The target is phosphoribosylformylglycinamidine synthase subunit PurS.

Target sequence: MGLEELKDFVVEVVLTNKEKARDPTGESIQRDLLAKKGYSMISNVRSGQYLKISLEAENSKKAEEIITDMCNELRIFNPVTQDLHILNVTEHS

Starting minibinder sequence: MSREEIEEYVREFVEENLEEIREEQEDFYRELGEAAGDDVEAAQKLTFDVDGEEIEVLIPFPVEN

Backbone model:
Amino acid sequence: MGLEELKDFVVEVVLTNKEKARDPTGESIQRDLLAKKGYSMISNVRSGQYLKISLEAENSKKAEEIITDMCNELRIFNPVTQDLHILNVTEHS
Amino acid sequence: MSREEIEEYVREFVEENLEEIREEQEDFYRELGEAAGDDVEAAQKLTFDVDGEEIEVLIPFPVEN
């Protein structure tokens, strides 16, 4: 009988607002910076978050599940207004 | 404008306004650091629509003190 072996993973995640959801950060940048500074060629700004997370898990599928669960449970991610995208899951030994 | 010219236009905006842009997300990154500690590297992702193109920029949030 052996112990379960945990491996090191890095997971890259992007959180973006859904098309119809309000994007207060993008609105603020557009209203407060673009208009004031004369950057008229920029017609729209959308904001999101990129996260690169190190964790231990049995395998890449479990690592992905842990990160998905974490993002859904933290108040920094709202699945009603945001989309979660896992870009990459990388094992490091 | 060419894609390259559009990218430079956006880069100049971001560089000129870097501190103000980071301030728009400061609460998010502070709360993330409290929840996840040193295991998370974070960046603000911005997507700019310019002359029919989408330009994505990542603005790293410093992991400090």
């Amino acid at each position: 009988m052996g112990l379960e072996e945990l491996k090191d993973f890095v997971v890259e995640v992007v959180l973006t607002n859904k098309e119809k959801a309000r994007d207060p950060t993008g609105e603020s940048i557009q209203r407060d910076l673009l208009a004031k500074k004369g950057y008229s060629m920029i017609s729209n700004v959308r904001s999101g978050q990129y996260l690169k997370i190190s964790l231990e898990a049995e395998n890449s599928k479990k690592a992905e599940e842990i990160i998905t669960d974490m993002c859904n449970e933290l108040r920094i991610f709202n699945p009603v207004t945001q989309d979660l995208h896992i870009l990459n899951v990388t094992e490091h030994s | 404008m060419s894609r390259e010219e559009i990218e430079e236009y956006v880069r100049e905006f971001v560089e000129e306004n870097l501190e103000e842009i980071r301030e728009e997300q400061e609460d998010f990154y502070r709360e993330l650091g409290e929840a996840a500690g040193d295991d998370v590297e974070a960046a603000q992702k911005l997507t700019f629509d310019v002359d029919g193109e989408e330009i994505e920029v990542l603005i790293p949030f410093p992991v400090e003190n």

All structures and binding effects described here are computed predictions, not measurements.

In the starting binder, the first reference, Ala43 pairs backbones with target Tyr50, Ala42 grazes target Tyr50 and Leu51, and Glu31 grazes target Ile76. Is a mutant with lysine in place of Glu31, glycine in place of Ala42 and valine in place of Ala43 positive, negative or null for affinity?

Negative, by prediction, so the reference stays. Val43 adds no contact, Lys31 finds no steady partner, and binder Leu58 leaves target Tyr50. Glycine may also loosen the binder's strand.

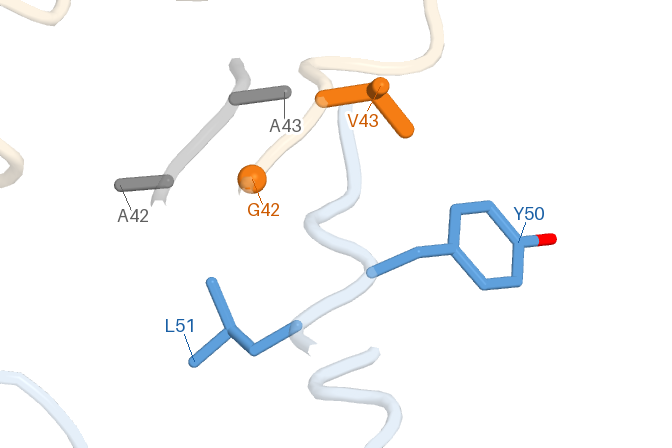
Valine in place of Ala43 and glycine in place of Ala42 beside target Tyr50 and Leu51, with old side chains gray, new ones orange and target residues blue. Here and below, any dashes link polar atoms that lie close in one sampled model; the description keeps to bonds found in a majority of the models.

Binder Lys45 rests on target Val14 and Gly48, Ala35 brushes target Leu74, and Leu18 has no lasting contact. What do glutamate in place of Leu18, leucine in place of Ala35 and phenylalanine in place of Lys45 do to affinity?

They raise predicted affinity, and this mutant becomes the reference. Phe45 keeps the old contacts and adds target Thr16 and Gln49, Leu35 settles against target Leu74, and Glu18 stays unengaged. The two larger nonpolar surfaces probably bury more of the target.

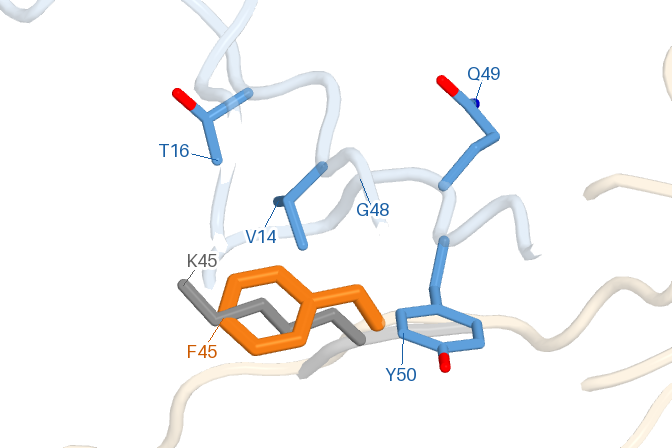
Phenylalanine in place of Lys45, among target Val14, Thr16, Gly48, Gln49 and Tyr50.

Binder Phe28 touches target Leu15, Gln49, Leu51 and Ile76, and Leu32 touches target Leu51. Asp39 pairs backbones with target Ser54, while Asp49 forms a salt bridge with target Arg46. Do tyrosine in place of Phe28, valine in place of Leu32, arginine in place of Asp39 and glutamate in place of Asp49 reduce affinity?

No, computed affinity increases, and all four carry forward. Tyr28 hydrogen-bonds to the backbone of target Ile76, which Val32 now touches too. These gains may outweigh the salt bridge that Glu49 gives up. Arg39 retains the backbone pairing.

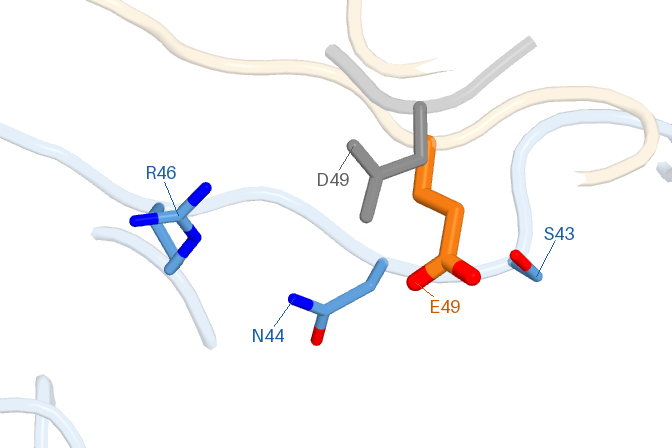
Glutamate in place of Asp49, near target Ser43, Asn44 and Arg46.

Binder Tyr9 hydrogen-bonds to the target backbone from Tyr39 to Met41, and Glu12's backbone bonds to target Tyr39. Val40 touches target Leu51, and Glu49 pairs with target Ser43 and Asn44. How would you rate phenylalanine in place of Tyr9, arginine in place of Glu12, aspartate in place of Val40 and aspartate in place of Glu49?

Strongly negative for predicted affinity; the reference stays. Phe9 lacks the hydroxyl for those hydrogen bonds, Arg12 loses contact, and Asp40 puts a charge against nonpolar target Ile53. Asp49's restored salt bridge to target Arg46 apparently cannot compensate.

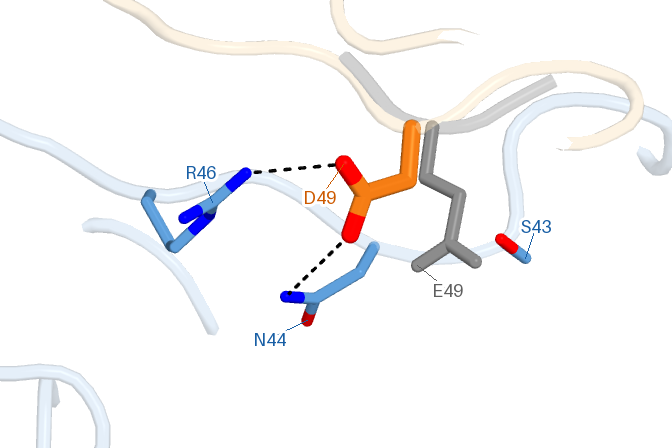
Aspartate in place of Glu49, near target Ser43, Asn44 and Arg46.

Binder Glu16 leans on and hydrogen-bonds to target Tyr39, and Tyr29 covers target Gln49. What do glutamine in place of Glu16 and glutamate in place of Tyr29 do to affinity?

They lower it sharply in the prediction, and neither is kept. Gln16 preserves the hydrogen bond, but Glu29 has no stable contact. Binder Glu24, Gln25 and Tyr28 each lose a hydrogen bond, suggesting that the ring at 29 helps seat the helix.

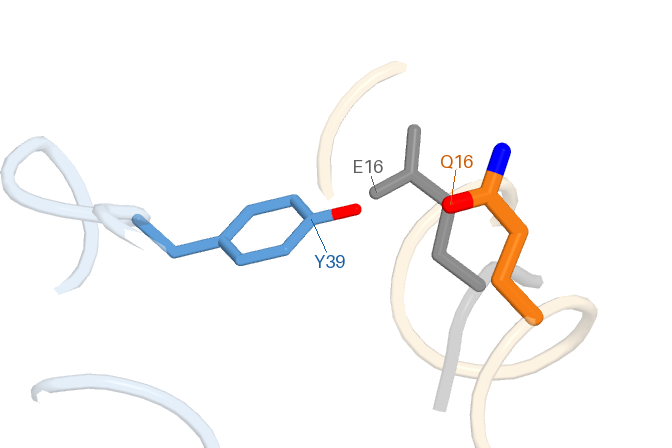
Glutamine in place of Glu16, beside target Tyr39.

Along the binder's first strand, Ala43 meets target Tyr50, Phe48 meets target Ile42 and Val45, and Glu49 meets target Ser43 and Asn44. Do leucine in place of Ala43, leucine in place of Phe48 and lysine in place of Glu49 reduce affinity?

Yes, modelled affinity falls steeply, so the reference stands. The new residues keep the same partners, but one bond to target Ser43 disappears and binder Tyr9 loses its hold on target Ser40 and Met41. A smaller side chain at 48 may shift the neighboring packing.

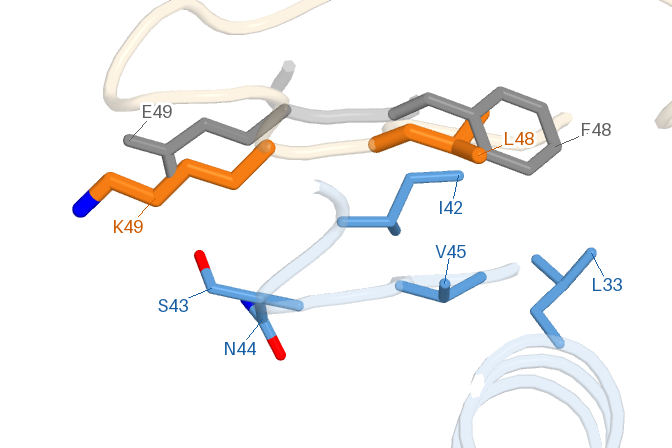
Lysine in place of Glu49 and leucine in place of Phe48, with target Leu33 and Ile42 through Val45.

Binder Glu49 pairs with target Ser43 and Asn44, and Leu58, on the second strand, lies against target Tyr50. Are aspartate in place of Glu49 and glutamine in place of Leu58 together positive, negative or null for affinity?

Strongly negative, as computed, and both are dropped. Asp49 regains the salt bridge to target Arg46, but Gln58 hardly reaches target Tyr50. Losing nonpolar cover on that ring is a plausible cause, although neither mutation is tested alone.

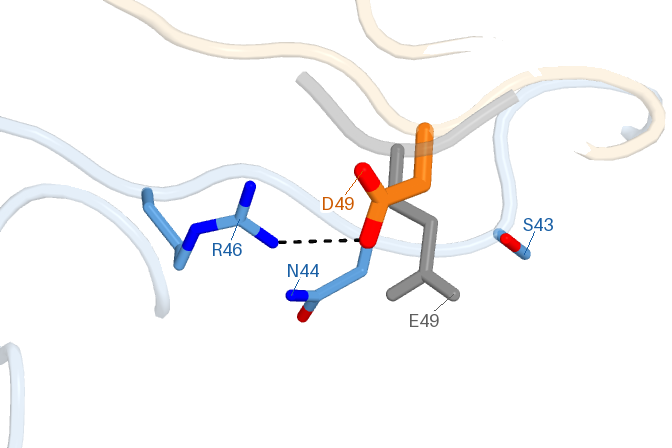
Aspartate in place of Glu49, alongside target Ser43, Asn44 and Arg46.

Binder Glu24 hydrogen-bonds to target Ser28, touches target Ile29 and sits near target Asp32, while Tyr29 covers target Gln49. What do leucine in place of Glu24 and phenylalanine in place of Tyr29 do to affinity?

They raise expected affinity, giving a new reference. Leu24 nestles against target Thr25, Ser28 and Ile29, and Phe29 still covers target Gln49. Leucine probably helps by adding packing and removing repulsion between two negative charges.

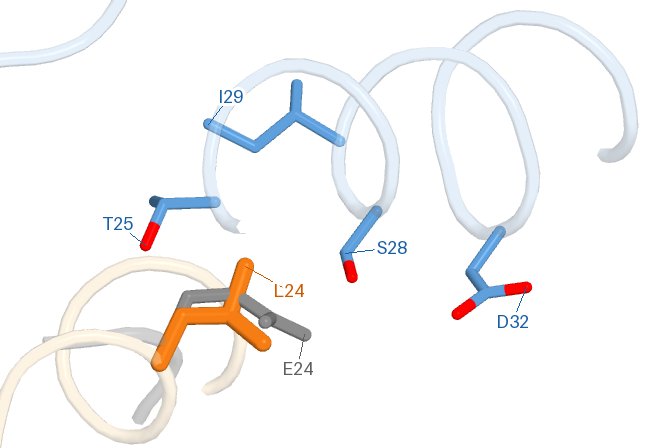
Leucine in place of Glu24, among target Thr25, Ser28, Ile29 and Asp32.

Binder Arg39 pairs backbones with target Ser54, as Glu49 does with target Ser43 and Asn44; Phe48 touches target Ile42 and Val45. Do phenylalanine in place of Arg39, tryptophan in place of Phe48 and arginine in place of Glu49 reduce affinity?

No, predicted affinity is about steady, and the reference is unchanged. The backbone bonds survive both side-chain swaps. Trp48 reaches target Ile29 while binder Leu46 leaves it, perhaps an even trade.

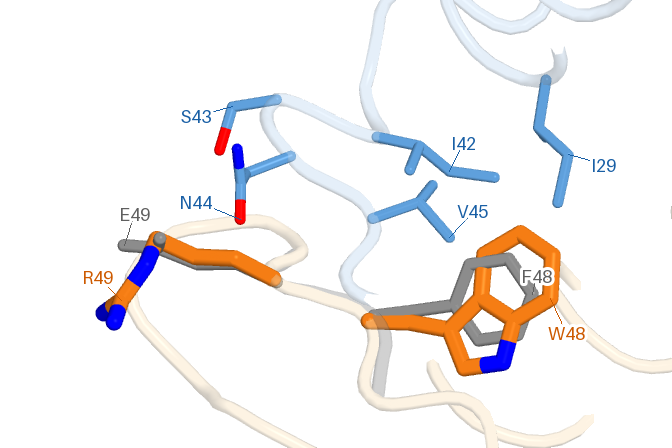
Arginine in place of Glu49 and tryptophan in place of Phe48, with target Ile29 and Ile42 through Val45.

Binder Tyr9 hydrogen-bonds to the target backbone at Ser40 and Met41, and Tyr28 does so at target Ile76. Val50 touches target Met41 and Ile42, and Asp51 skims target Met41. How would you rate methionine in place of Tyr9, valine in place of Tyr28, tyrosine in place of Val50 and isoleucine in place of Asp51?

Negative for computed affinity; none is kept. Met9 and Val28 cannot make the tyrosines' hydrogen bonds, neither Met9 nor binder Tyr50 holds target Ile42, and Ile51 has no steady partner. The lost bonds and packing probably both contribute.

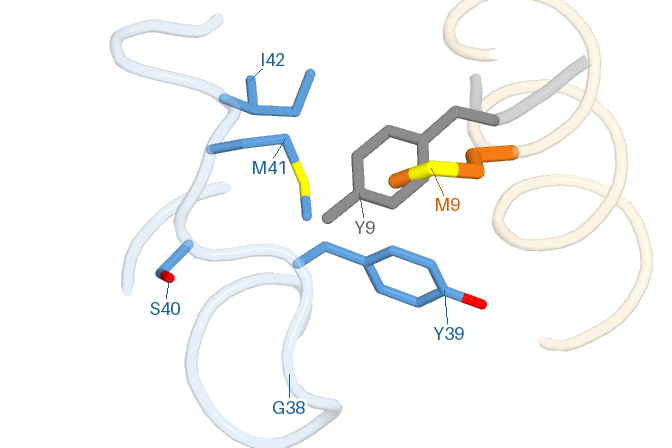
Methionine in place of Tyr9, beside target Gly38 through Ile42.

Binder Asn17 contacts target Leu33 and Lys37, Val32 contacts target Leu51 and Ile76, Thr47 pairs with target Arg46, and Ala36 has no steady partner. What do serine in place of Asn17, isoleucine in place of Val32, leucine in place of Ala36 and valine in place of Thr47 do to affinity?

They raise modelled affinity, and the mutant becomes the reference. Leu36 reaches a hydrophobic patch of target Ile53, Met70 and Ile76, the likeliest source of the gain, though it is not isolated. Ile32 and Val47 keep their predecessors' contacts, and Ser17 still hydrogen-bonds to target Lys37.

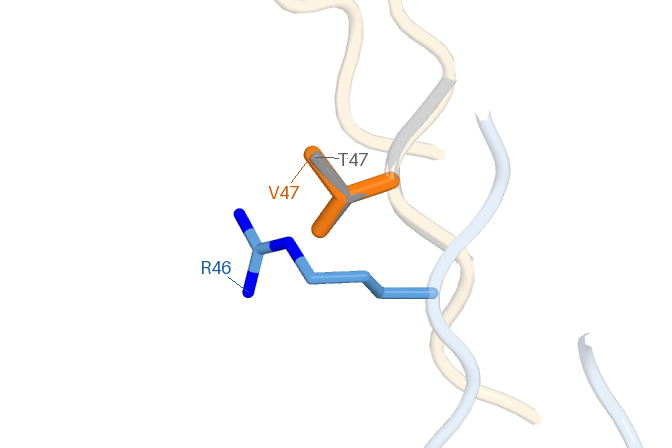
Valine in place of Thr47, beside target Arg46.

Binder Phe29 touches target Gln49, Ile32 target Leu51 and Ile76, Val47 target Arg46, and Phe48 target Ile42 and Val45. Do tyrosine in place of Phe29, leucine in place of Ile32, alanine in place of Val47 and tyrosine in place of Phe48 reduce affinity?

Yes, a large decrease is predicted, and the reference stays. Leu32 loses target Leu51, while the other three keep their partners; binder Leu24 and Phe45 also shed packing. The contacts explain this only partly, but burying Tyr48's hydroxyl among nonpolar side chains could be costly.

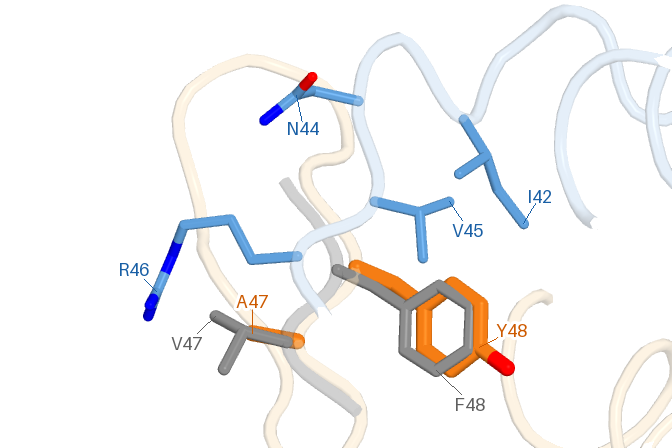
Tyrosine in place of Phe48 and alanine in place of Val47, with target Ile42, Asn44, Val45 and Arg46.

Binder Glu41 pairs with and lies against target Lys52, and Leu58 covers target Tyr50. Glu12 only brushes target Tyr39, as Ala42 does target Tyr50 and Leu51. Are lysine in place of Glu12, aspartate in place of Glu41, glutamine in place of Ala42 and arginine in place of Leu58 positive, negative or null for affinity?

Negative together, by prediction, so they are discarded. The shorter Asp41 retains only its backbone pairing. Gln42 presses on target Leu51, possibly displacing binder Ile32, which loses that contact. Lys12 and Arg58 keep the same partners.

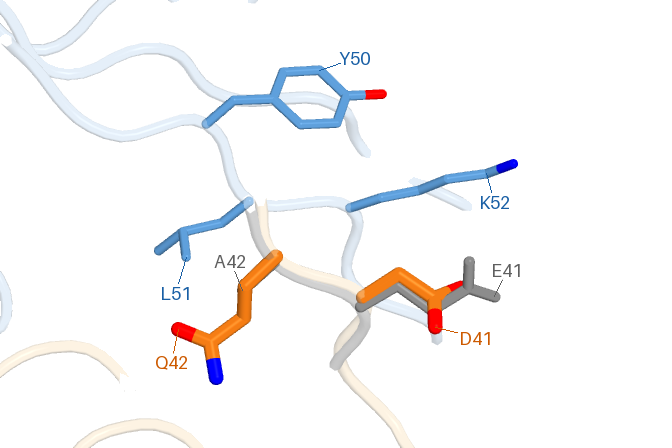
Aspartate in place of Glu41 and glutamine in place of Ala42, with target Tyr50, Leu51 and Lys52.

Binder Phe13 sits among target Ile29, Leu33, Leu34, Tyr39 and Ile42, the first two of which Ile21 grazes. Leu46 touches target Ile29 and Ser47, and Glu41 pairs with target Lys52. What do glutamate in place of Phe13, leucine in place of Ile21, tyrosine in place of Glu41 and alanine in place of Leu46 do to affinity?

They greatly lower computed affinity; the reference holds. Glu13 abandons the hydrophobic cluster for a salt bridge with target Lys37, and Ala46 makes only faint contacts. Leu21 gains packing on target Ile29 and Tyr41 on target Tyr50, presumably too little to offset the emptied core.

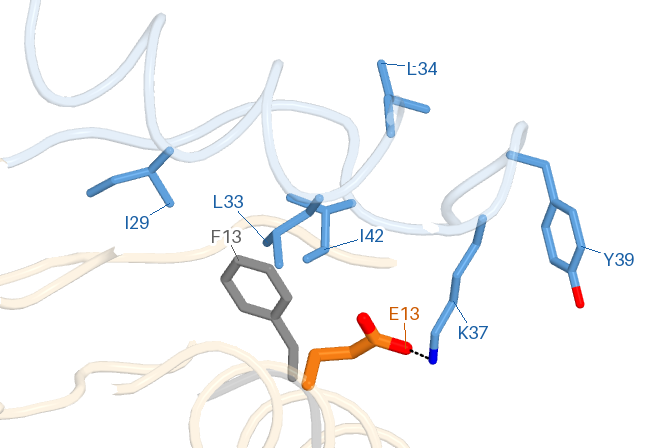
Glutamate in place of Phe13, among target Ile29, Leu33, Leu34, Lys37, Tyr39 and Ile42.

Binder Glu12 skims target Tyr39, and Ile21 skims target Ile29 and Leu33. Ile32 touches target Leu51 and Ile76, and Val47 pairs with target Arg46. Do arginine in place of Glu12, leucine in place of Ile21, valine in place of Ile32 and threonine in place of Val47 reduce affinity?

No, expected affinity is roughly level, and the reference stays. Leu21 fits more closely against both its partners while Val32 loses target Ile76, changes that may cancel. Arg12 and Thr47 reproduce the old contacts.

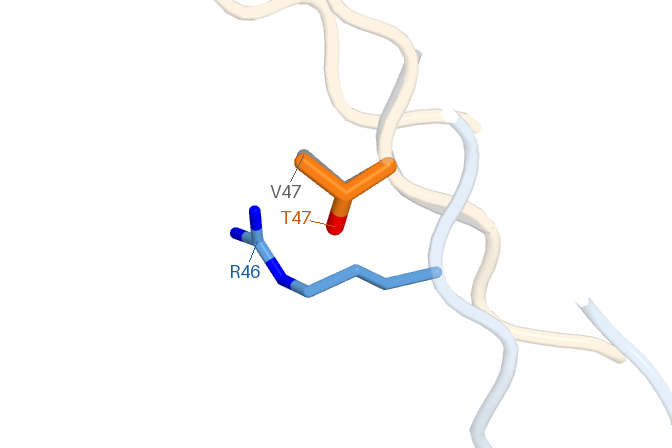
Threonine in place of Val47, beside target Arg46.

Binder Glu16 bonds to target Lys37 and Tyr39, and Glu49 to target Ser43 and Asn44. Ile21 grazes target Ile29 and Leu33, and Leu58 covers target Tyr50. How would you rate phenylalanine in place of Glu16, glutamine in place of Ile21, glutamine in place of Glu49 and valine in place of Leu58?

Strongly negative for modelled affinity; none carries forward. Phe16 trades both hydrogen bonds for contact with target Lys36, Gln49 loses one bond to target Ser43, and binder Tyr9 loses its bonds to the target backbone. Gln21 and Val58 alter few contacts, so a loosened grip around the target's Tyr39 loop may be responsible.

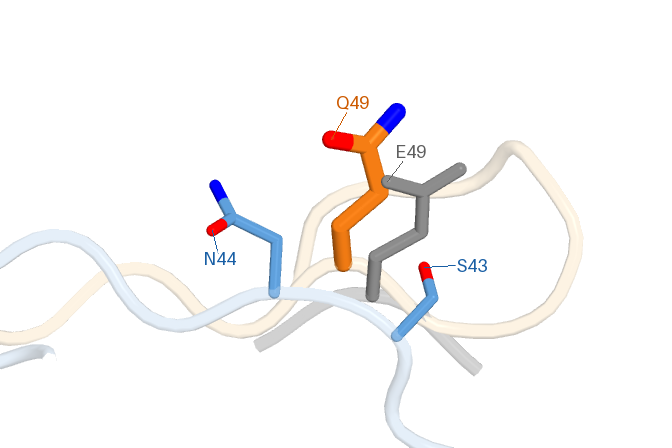
Glutamine in place of Glu49, near target Ser43 and Asn44.

Binder Leu24 touches target Thr25, Ser28 and Ile29, and Gln25 bonds to the backbone of target Gly48. Leu36 covers target Ile53, Met70 and Ile76, and Val50 covers target Met41 and Ile42. What do histidine in place of Leu24, asparagine in place of Gln25, aspartate in place of Leu36 and threonine in place of Val50 do to affinity?

They lower predicted affinity substantially and are dropped. Asp36 leaves the hydrophobic patch, and the shorter Asn25 loses its hydrogen bond. His24 bonds to target Ser28 and Thr50 to the backbone of target Met41, but these polar gains probably cannot repay the lost nonpolar burial.

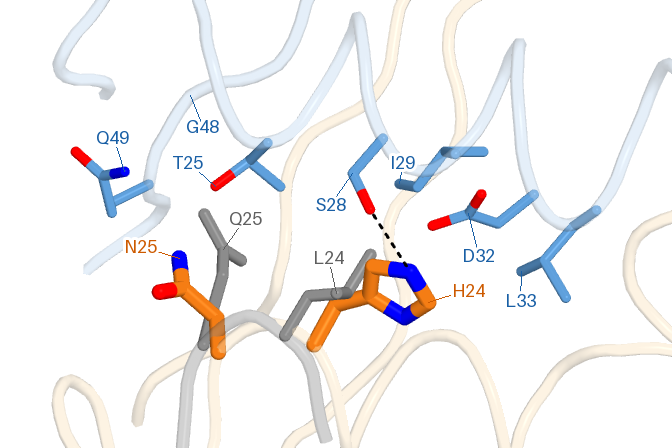
Histidine in place of Leu24 and asparagine in place of Gln25, with target Thr25, Ser28, Ile29, Leu33 and Gly48.

The best design overall is the reference that introduces Ser17, Ile32, Leu36 and Val47, and it is predicted to bind far better than the start, with a confidently modelled interface.

Its sequence: MSREEIEEYVREFVEESEEEIRELQEDYFREIGELLGDRVEAAQFLVFEVDGEEIEVLIPFPVEN

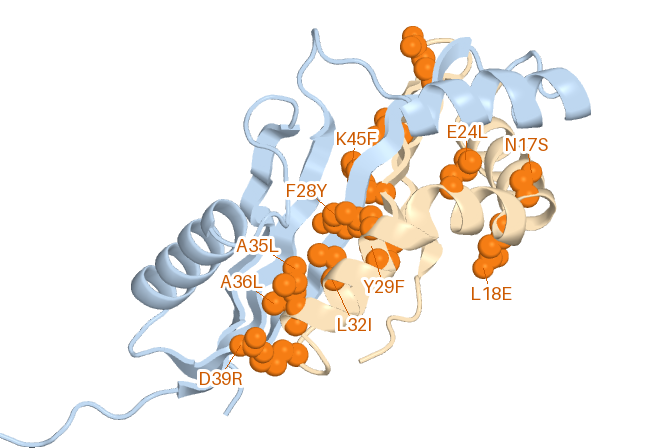
The final complex, with the target pale blue, the binder pale orange and side chains that differ from the start as orange spheres.

The predictions favor a binder that pairs one strand with the target's backbone between Ser43 and Ser54 and lays a helix alongside. On the binder's strands they favor phenylalanine at 45 and 48 and aliphatic side chains at 40, 46, 50 and 58. On its helix they favor Phe13 in the cluster around target Leu33, uncharged Leu24 near target Asp32, a ring at 29, and Ile32 and Leu36 around target Ile76. The favored polar anchors are binder Tyr9, Gln25 and Tyr28, which bond to the target's backbone, and Glu16, which bonds to target Tyr39.

Because the mutations come in groups, each preference is an inference. The predictions disfavor mutants that put charges at binder positions 13, 29, 36 or 40, put polar groups at 48 or 58, or remove the hydroxyl of Tyr9. They also disfavor gaining a salt bridge at the expense of nonpolar packing.